Reading a minibinder interface through its substitutions

The target is UPF0262 protein RHOS4_22360.

Target sequence: MNRICHIEIDQTSPIPPTAEIEQERQVAIFDLLEENSFALPAREGRAPAEGPFRLTLAIREGRLVFDIRSEEEETVGEFHLSLGPFRQVVKDYFQICESYFEAVKRLPPSQIEAIDMARRGIHNEGARVLKERLEGKAEVDIDTARRLFTLICVLHWG

Starting binder sequence: QPEITPEVYAYIERRARRLVDRFLARLRREGRELSEASDEEIREFVLRHLDPNISSPRLKDLLVRIVRELLAEQ

Co-folded model of the target and the binder:
């Protein structure tokens, strides 16, 4: 029950990503909604709010906003993360995505494997960074963090 | 349960085509014919070379299925 059942990416200024990045976004949403773990902490002597949750991700005033609502769309909570801790890994994500999508058909299989390993490393590092930043705000497993990281990357960074 | 939309399907199909090319190239390096590769060998290859953005069981199963279908057309 403590899971995300719906996710929106709130973009105030549409800057279209490449087709490849848009596809990564669509698959990340699919993977997230198929299976995830998202729980809120108990606060001030109250039992934690129970899921499932509707999550909206946005960047507002230079901060990453998690707007959390019930299935009935009633406000459950809201918290903000600074963008600074993500800066390098998001930059790395876009750099490796560009290299992969442009070069994959021309490279020998061994070099494609190396790029795949690097891509996995960047996704894992992004998940680790996000999970650290969520400490005390939301409890997620590593797979949920990885999928959310991909969605954070496509929030107006490109 | 989310639906596998045409957009998600197309993403998986493109990855499958790349995996087919890589698998066939591996067989050539090993001097092997496609008829010598079992379904389990193909599945293991696909799962060891997963795109990092493919993690759900339904997408993994779809990917393996499409790779097998494309190889069967060879």
């Amino acid at each position: 029950m403590n899971r995300i059942c719906h996710i929106e990416i709130d973009q105030t200024s549409p800057i279209p990503p490449t087709a490849e990045i848009e596809q990564e976004r669509q698959v990340a949403i699919f993977d997230l909604l198929e299976e995830n773990s998202f729980a809120l902490p108990a606060r001030e002597g109250r039992a934690p709010a129970e899921g499932p949750f509707r999550l909206t991700l946005a960047i507002r005033e230079g901060r990453l906003v998690f707007d959390i609502r019930s299935e009935e769309e009633e406000t459950v909570g809201e918290f903000h993360l600074s963008l600074g801790p993500f800066r390098q890994v998001v930059k790395d994500y876009f750099q490796i995505c560009e290299s992969y999508f442009e070069a994959v058909k021309r490279l020998p299989p061994s070099q494609i494997e190396a790029i795949d390993m690097a891509r996995r490393g960047i996704h894992n590092e992004g998940a680790r960074v996000l999970k650290e930043r969520l400490e005390g705000k939301a409890e997620v497993d590593i797979d949920t963090a990885r999928r959310l990281f991909t969605l954070i990357c496509v929030l107006h960074w490109g | 349960q989310p639906e596998i939309t045409p957009e998600v399907y197309a993403y998986i199909e493109r990855r499958a085509r790349r995996l087919v090319d890589r698998f066939l190239a591996r067989l050539r390096r090993e001097g092997r014919e496609l008829s010598e590769a079992s379904d389990e060998e193909i599945r293991e290859f696909v799962l060891r070379h997963l795109d990092p953005n493919i993690s759900s069981p339904r997408l993994k199963d779809l990917l393996v299925r499409i790779v097998r279908e494309l190889l069967a057309e060879q």

Every structure and binding effect here comes from computation, so treat each as a plausible guess rather than a measurement.

If P2→R/Y11→F/S56→A were made in the starting binder, would binding to the target suffer?

Prediction: No, it would improve greatly. In the binder's opening loop, R2 keeps proline's contacts with target F30 and L33. On the first helix, F11 narrows tyrosine's contacts to target V27. In a later loop, A56 gives up serine's side-chain hydrogen bonds to target D31 and E34 but keeps its backbone bond to D31. No single substitution can take the credit. All three carry forward into the reference, the best design so far, on which each step builds and against which it is judged.

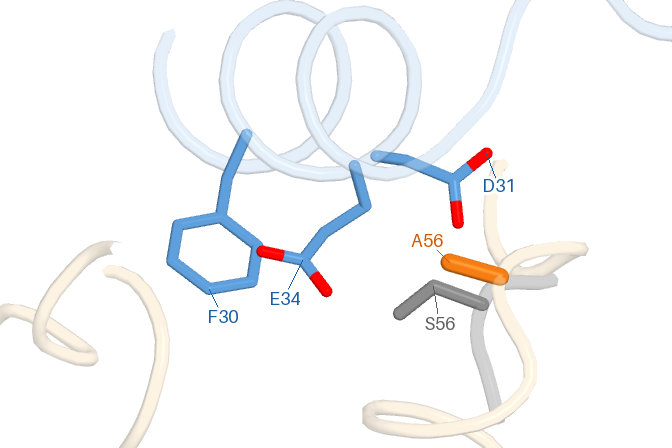
S56→A beside target F30, D31 and E34, with the old side chain gray, the new one orange and target residues blue. The close-ups each come from a single predicted structure, whose polar contacts are dashed; some don't hold up in repeat predictions, and the text doesn't count them.

Will F11→H/R22→K/A25→Q let the binder engage the target more strongly?

Prediction: No, far less strongly. On the first helix, H11 still meets target V27 and Q25 still meets target P109, but both bring more polar groups to nonpolar partners. K22 keeps the salt bridge to target D116 while losing arginine's contacts with E113 and P109. Any of these changes may contribute.

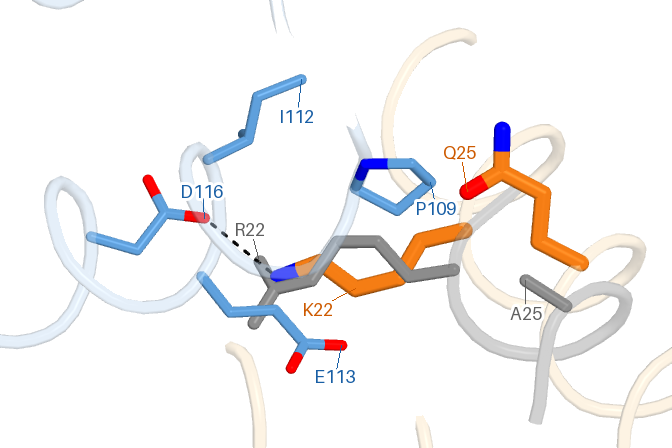
R22→K/A25→Q near target P109, I112, E113 and D116.

Does the binder bind the target better with R18→K/R22→G/A56→I?

Prediction: No, much worse. On the first helix, K18 stays against target V104 but loses the hydrogen bond to Y100, and G22 forfeits the salt bridges to target E113 and D116. I56 adds contact with target F30. Losing the arginines is a plausible cause, and glycine may also loosen the helix.

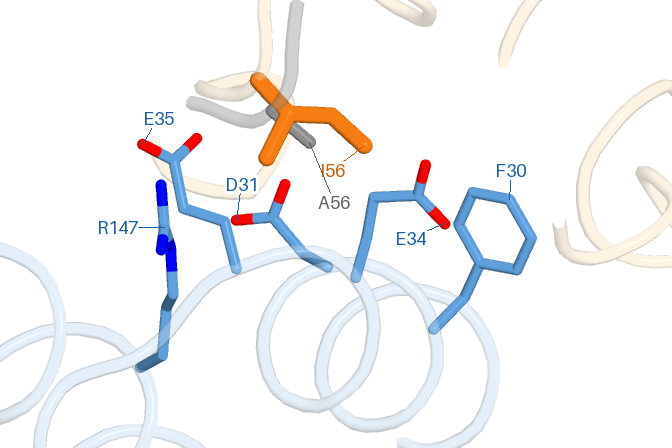
A56→I among target F30, D31, E34, E35 and R147.

Is binding gained or reduced with R15→L?

Prediction: Reduced. The binder's R15, on the first helix, pairs with target E24 and hydrogen-bonds to Y100, though it lies near the target's positive R119. With leucine the binder docks differently, and L15 meets target A118, G121 and I122. A large hydrophobic side chain here may favour another patch.

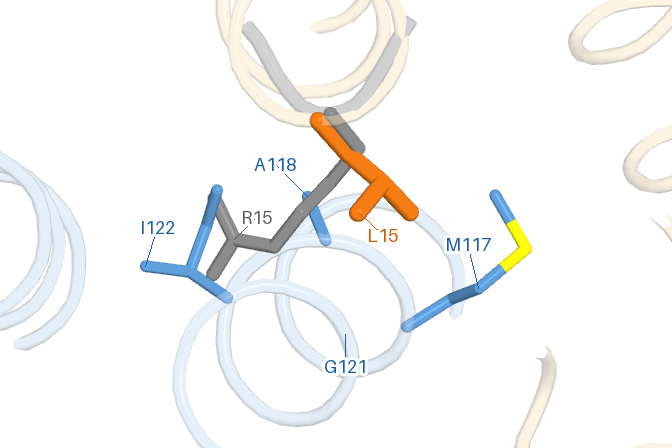
R15→L near target A118, G121 and I122, with the old binder overlaid on the new pose.

What's the verdict on D21→I?

Prediction: Favourable, as binding improves. Both side chains only graze target P109 from the first helix, so local contacts do not explain the gain, though isoleucine may suit that nonpolar neighbourhood better than a charge does. Elsewhere, binder R2 gains a hydrogen bond to the backbone of target F30. I21 joins the reference.

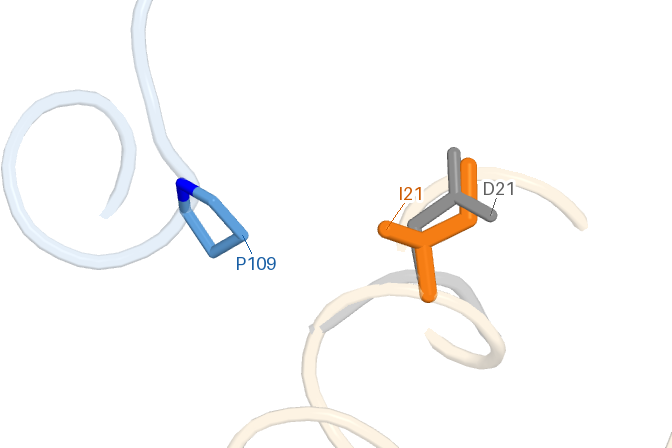
D21→I beside target P109.

If E3→W/N53→Y were made, would binding suffer?

Prediction: Yes, severely. The binder's loop residue N53 hydrogen-bonds to target E24 and T150 and, through its backbone, to R147. Tyrosine trades these bonds for bulkier contact and a bond to target R119. Meanwhile, W3 settles against target F30 as binder R2 leaves it, suggesting competition for that surface.

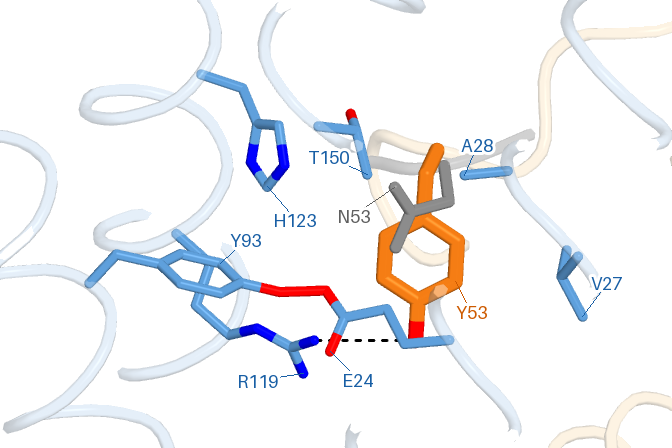
N53→Y among target E24, V27, R119 and T150.

Will P52→F let the binder engage the target more strongly?

Prediction: No, less strongly. The loop proline nestles against target R119, R120 and H123, with a backbone hydrogen bond to R147. Phenylalanine, although larger, only brushes R119. Proline's compact, rigid ring probably shapes the loop to fit here.

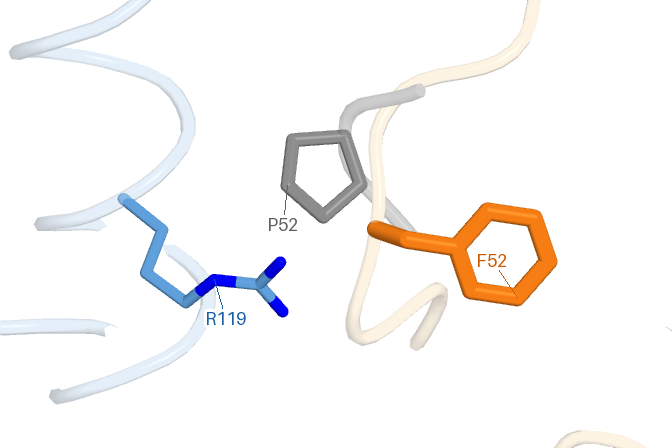
P52→F beside target R119, with the old binder overlaid on the new pose.

Does the binder bind better with N53→L/S55→H?

Prediction: No, far worse. L53 still touches target E24 and T150, but its side chain cannot hydrogen-bond to them. In the same loop, H55 bonds to target D143 in place of serine's bond to R147. The loop seems to depend on particular polar pairings, although this step cannot divide the blame.

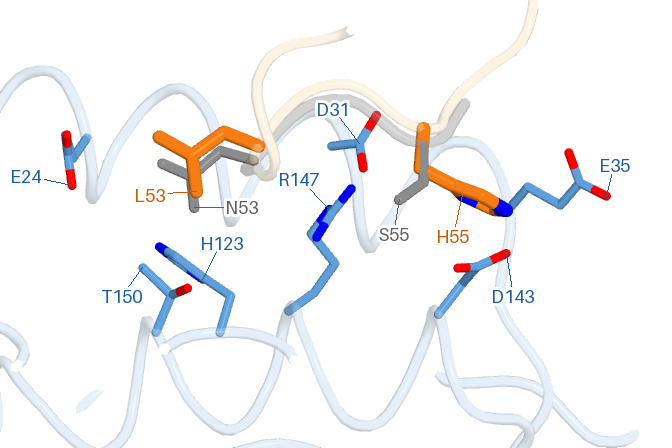
N53→L/S55→H among target E24, D31, D143, R147 and T150.

Is binding gained or reduced with N53→P?

Prediction: Reduced. Proline rests against target E24, V27, A28 and T150, but asparagine's hydrogen bonds to E24, T150 and R147 disappear. Tyrosine and leucine lose the same bonds, and this lone substitution suggests that nonpolar contact cannot replace them.

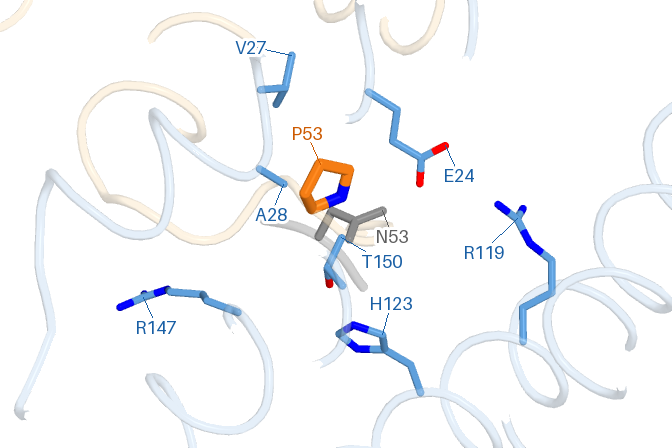
N53→P among target E24, V27, A28, R147 and T150.

What's the verdict on R18→P/D51→L/R58→V?

Prediction: Unfavourable, with much weaker binding. In the reference, R18 hydrogen-bonds to target Y100, loop residue D51 pairs with target R119, and R58 on the third helix pairs with target E34. The variant cannot be placed reliably on the target, so its contacts are unknown. Removing these charged groups while putting proline into a helix plausibly harms both recognition and folding.

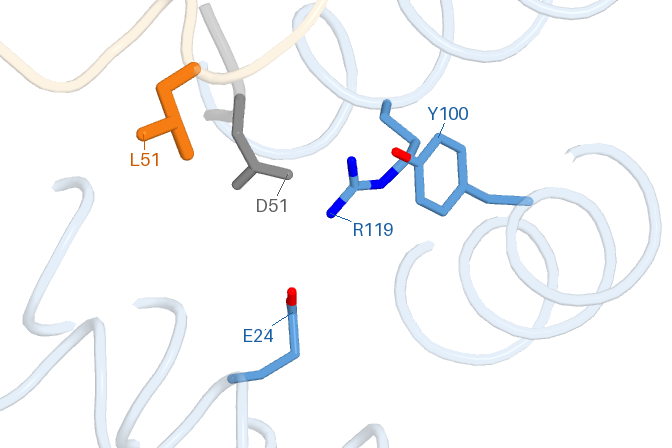
D51→L near target E24, Y100 and R119, with the variant overlaid on the earlier design's pose.

If F11→A/D51→G were made, would binding suffer?

Prediction: Yes, greatly. A11 still reaches target Q23 but loses the aromatic ring's contact with V27. G51 cannot form the salt bridge to target R119, and its binder neighbour P52 loses the backbone bond to target R147. Lost hydrophobic cover, lost charge pairing and a floppier loop could all contribute.

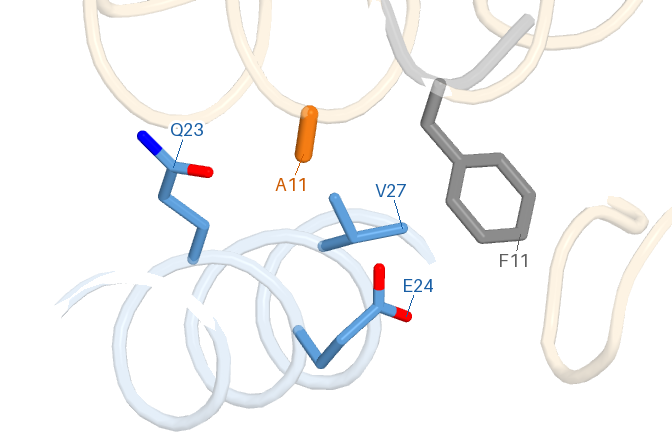
F11→A beside target Q23, E24 and V27.

Will S55→K let the binder engage the target more strongly?

Prediction: No, less strongly. Lysine keeps the backbone bond to target D31 and the contact with D143 but, like histidine, loses the hydrogen bond to R147. Despite the nearby acids, a small hydroxyl appears to suit this spot better than a long, positive side chain beside an arginine.

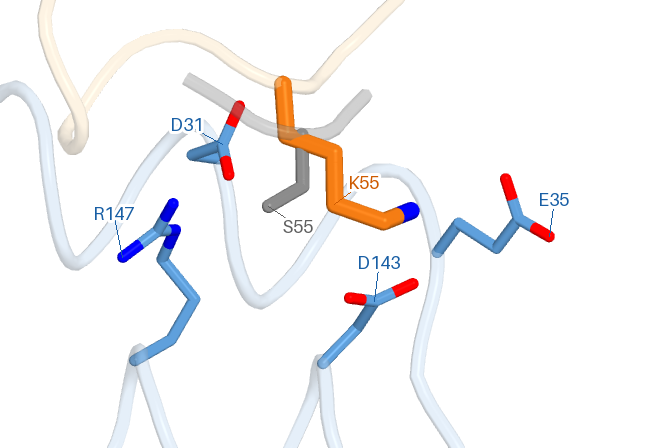
S55→K among target D31, E35, D143 and R147.

Does the binder bind the target better with E7→A/R15→A?

Prediction: Yes, better. On the first helix, A7 keeps glutamate's contact with target Q26 and adds Q23, while binder T5 gains a hydrogen bond to target Q26. A15 makes no lasting contact, but it removes a positive charge near target R119. Leucine also removes that charge yet fares worse, so any benefit may depend on alanine's small size. Neither substitution is isolated, and both enter the reference.

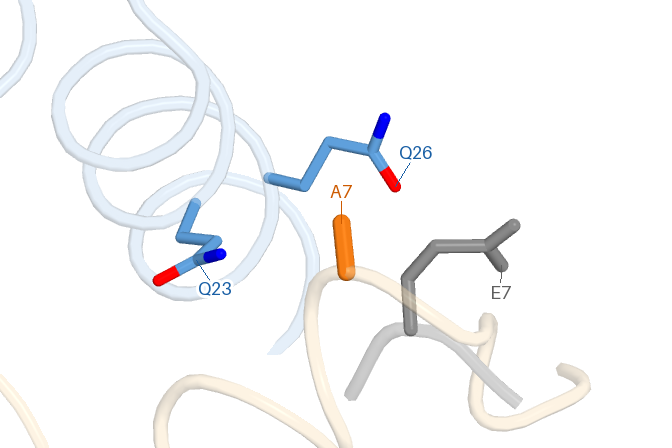
E7→A beside target Q23 and Q26.

Is binding gained or reduced with R14→E/R18→I/H49→E?

Prediction: Sharply reduced. On the first helix, E14 loses arginine's hydrogen bond to target Q23 and salt bridge to E24. I18 keeps contact with target V104 but loses Y100, I112 and the salt bridge to D116. In the loop, E49 gains a salt bridge to target R120, which histidine only skims. That gain apparently cannot offset removing arginines that face target acids.

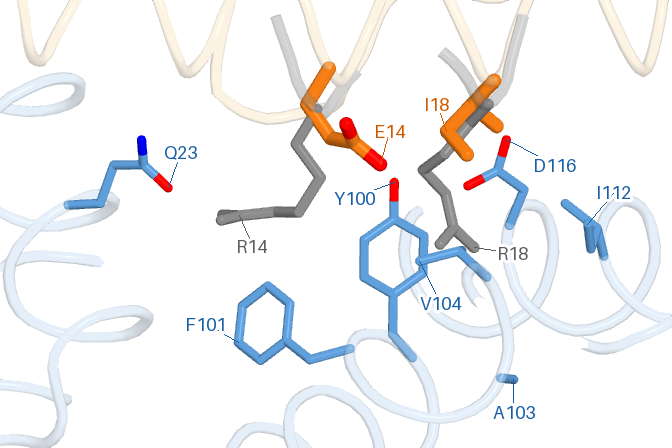
R14→E/R18→I among target Q23, Y100, F101, V104, I112 and D116.

What's the verdict on A7→H?

Prediction: Neutral, with binding about unchanged. Histidine keeps the contacts with target Q23 and Q26 and adds E22, while binder F11 loses touch with target E24. There seems to be room for a larger side chain but no reward for it. The reference keeps A7.

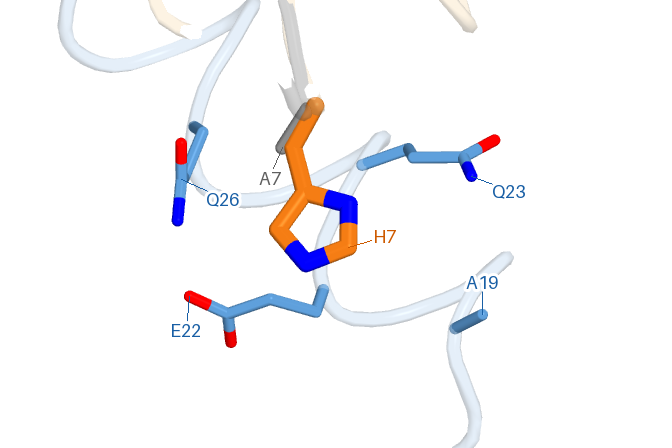
A7→H near target A19, E22, Q23 and Q26.

If I21→P were made, would binding suffer?

Prediction: Yes, it would. In the current reference, I21 lies against a hydrophobic patch of target V104, P109 and I112, whereas proline hardly reaches P109. Binder T5 and A7 also lose their contacts with target Q26, suggesting that proline disturbs how the whole first helix sits.

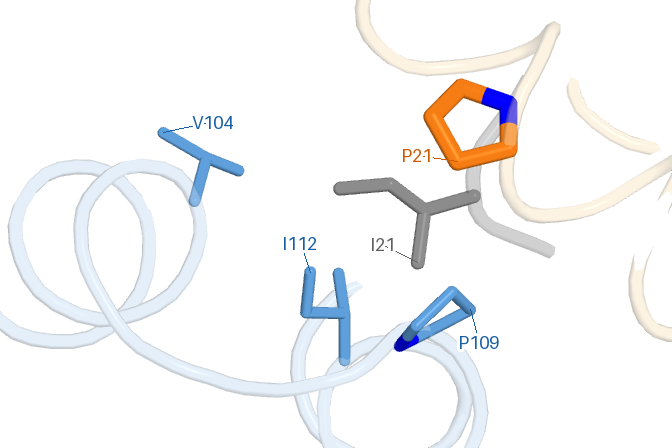
I21→P beside target V104, P109 and I112.

Will R2→P let the binder engage the target more strongly?

Prediction: No, less strongly. Arginine lies along target F30 and L33 and forms a salt bridge with E34, while the restored proline touches only F30. Binder N53 also loses its backbone bond to target R147. This reversal isolates one substitution from the first step and supports arginine here, probably because it offers both a nonpolar stem and a charged tip.

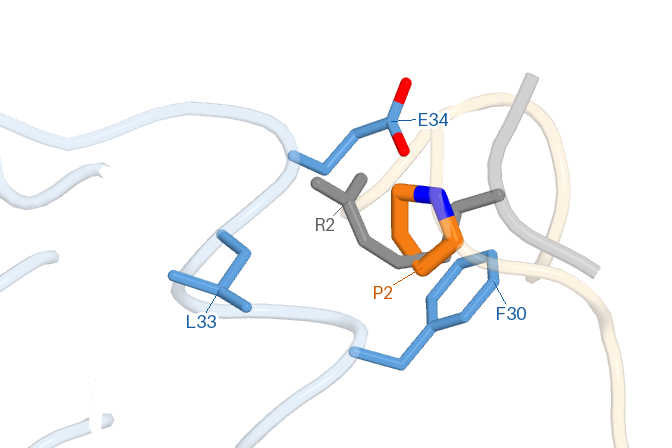
R2→P beside target F30, L33 and E34.

The best design overall carries P2→R/E7→A/Y11→F/R15→A/D21→I/S56→A. Its interface is modelled with confidence, and it is predicted to bind far better than the starting binder.

Final binder sequence: QREITPAVYAFIERAARRLVIRFLARLRREGRELSEASDEEIREFVLRHLDPNISAPRLKDLLVRIVRELLAEQ

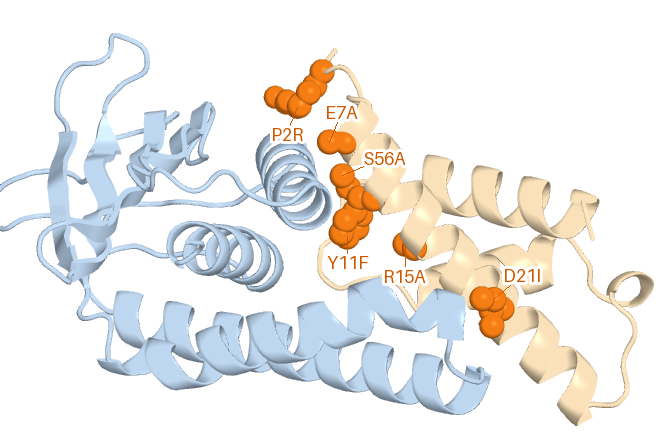
The whole final complex, with the target pale blue, the binder pale orange and side chains that differ from the start as orange spheres.

The predictions favour a first helix that combines hydrophobic contact with long, positive side chains. Binder F11 covers target V27, and binder I21 meets target V104, P109 and I112. Arginines at binder positions 14, 18 and 22 reach the target's acidic E24 and D116, although the evidence for them and for F11 comes from combined substitutions. Binder position 2 favours arginine beside target F30 and E34, position 7 accepts alanine or histidine, and position 15 does well as alanine.

In the binder's central loop, the predictions favour small, precisely placed residues: D51 to pair with target R119, P52 to fit against target R119, R120 and H123, and N53 and S55 to hydrogen-bond with target T150, R147 and D31. They disfavour bulky replacements at binder positions 52, 53 and 55, leucine at 15, proline within the first helix, and trading the loop's bonds to target R147 and T150 for nonpolar contact.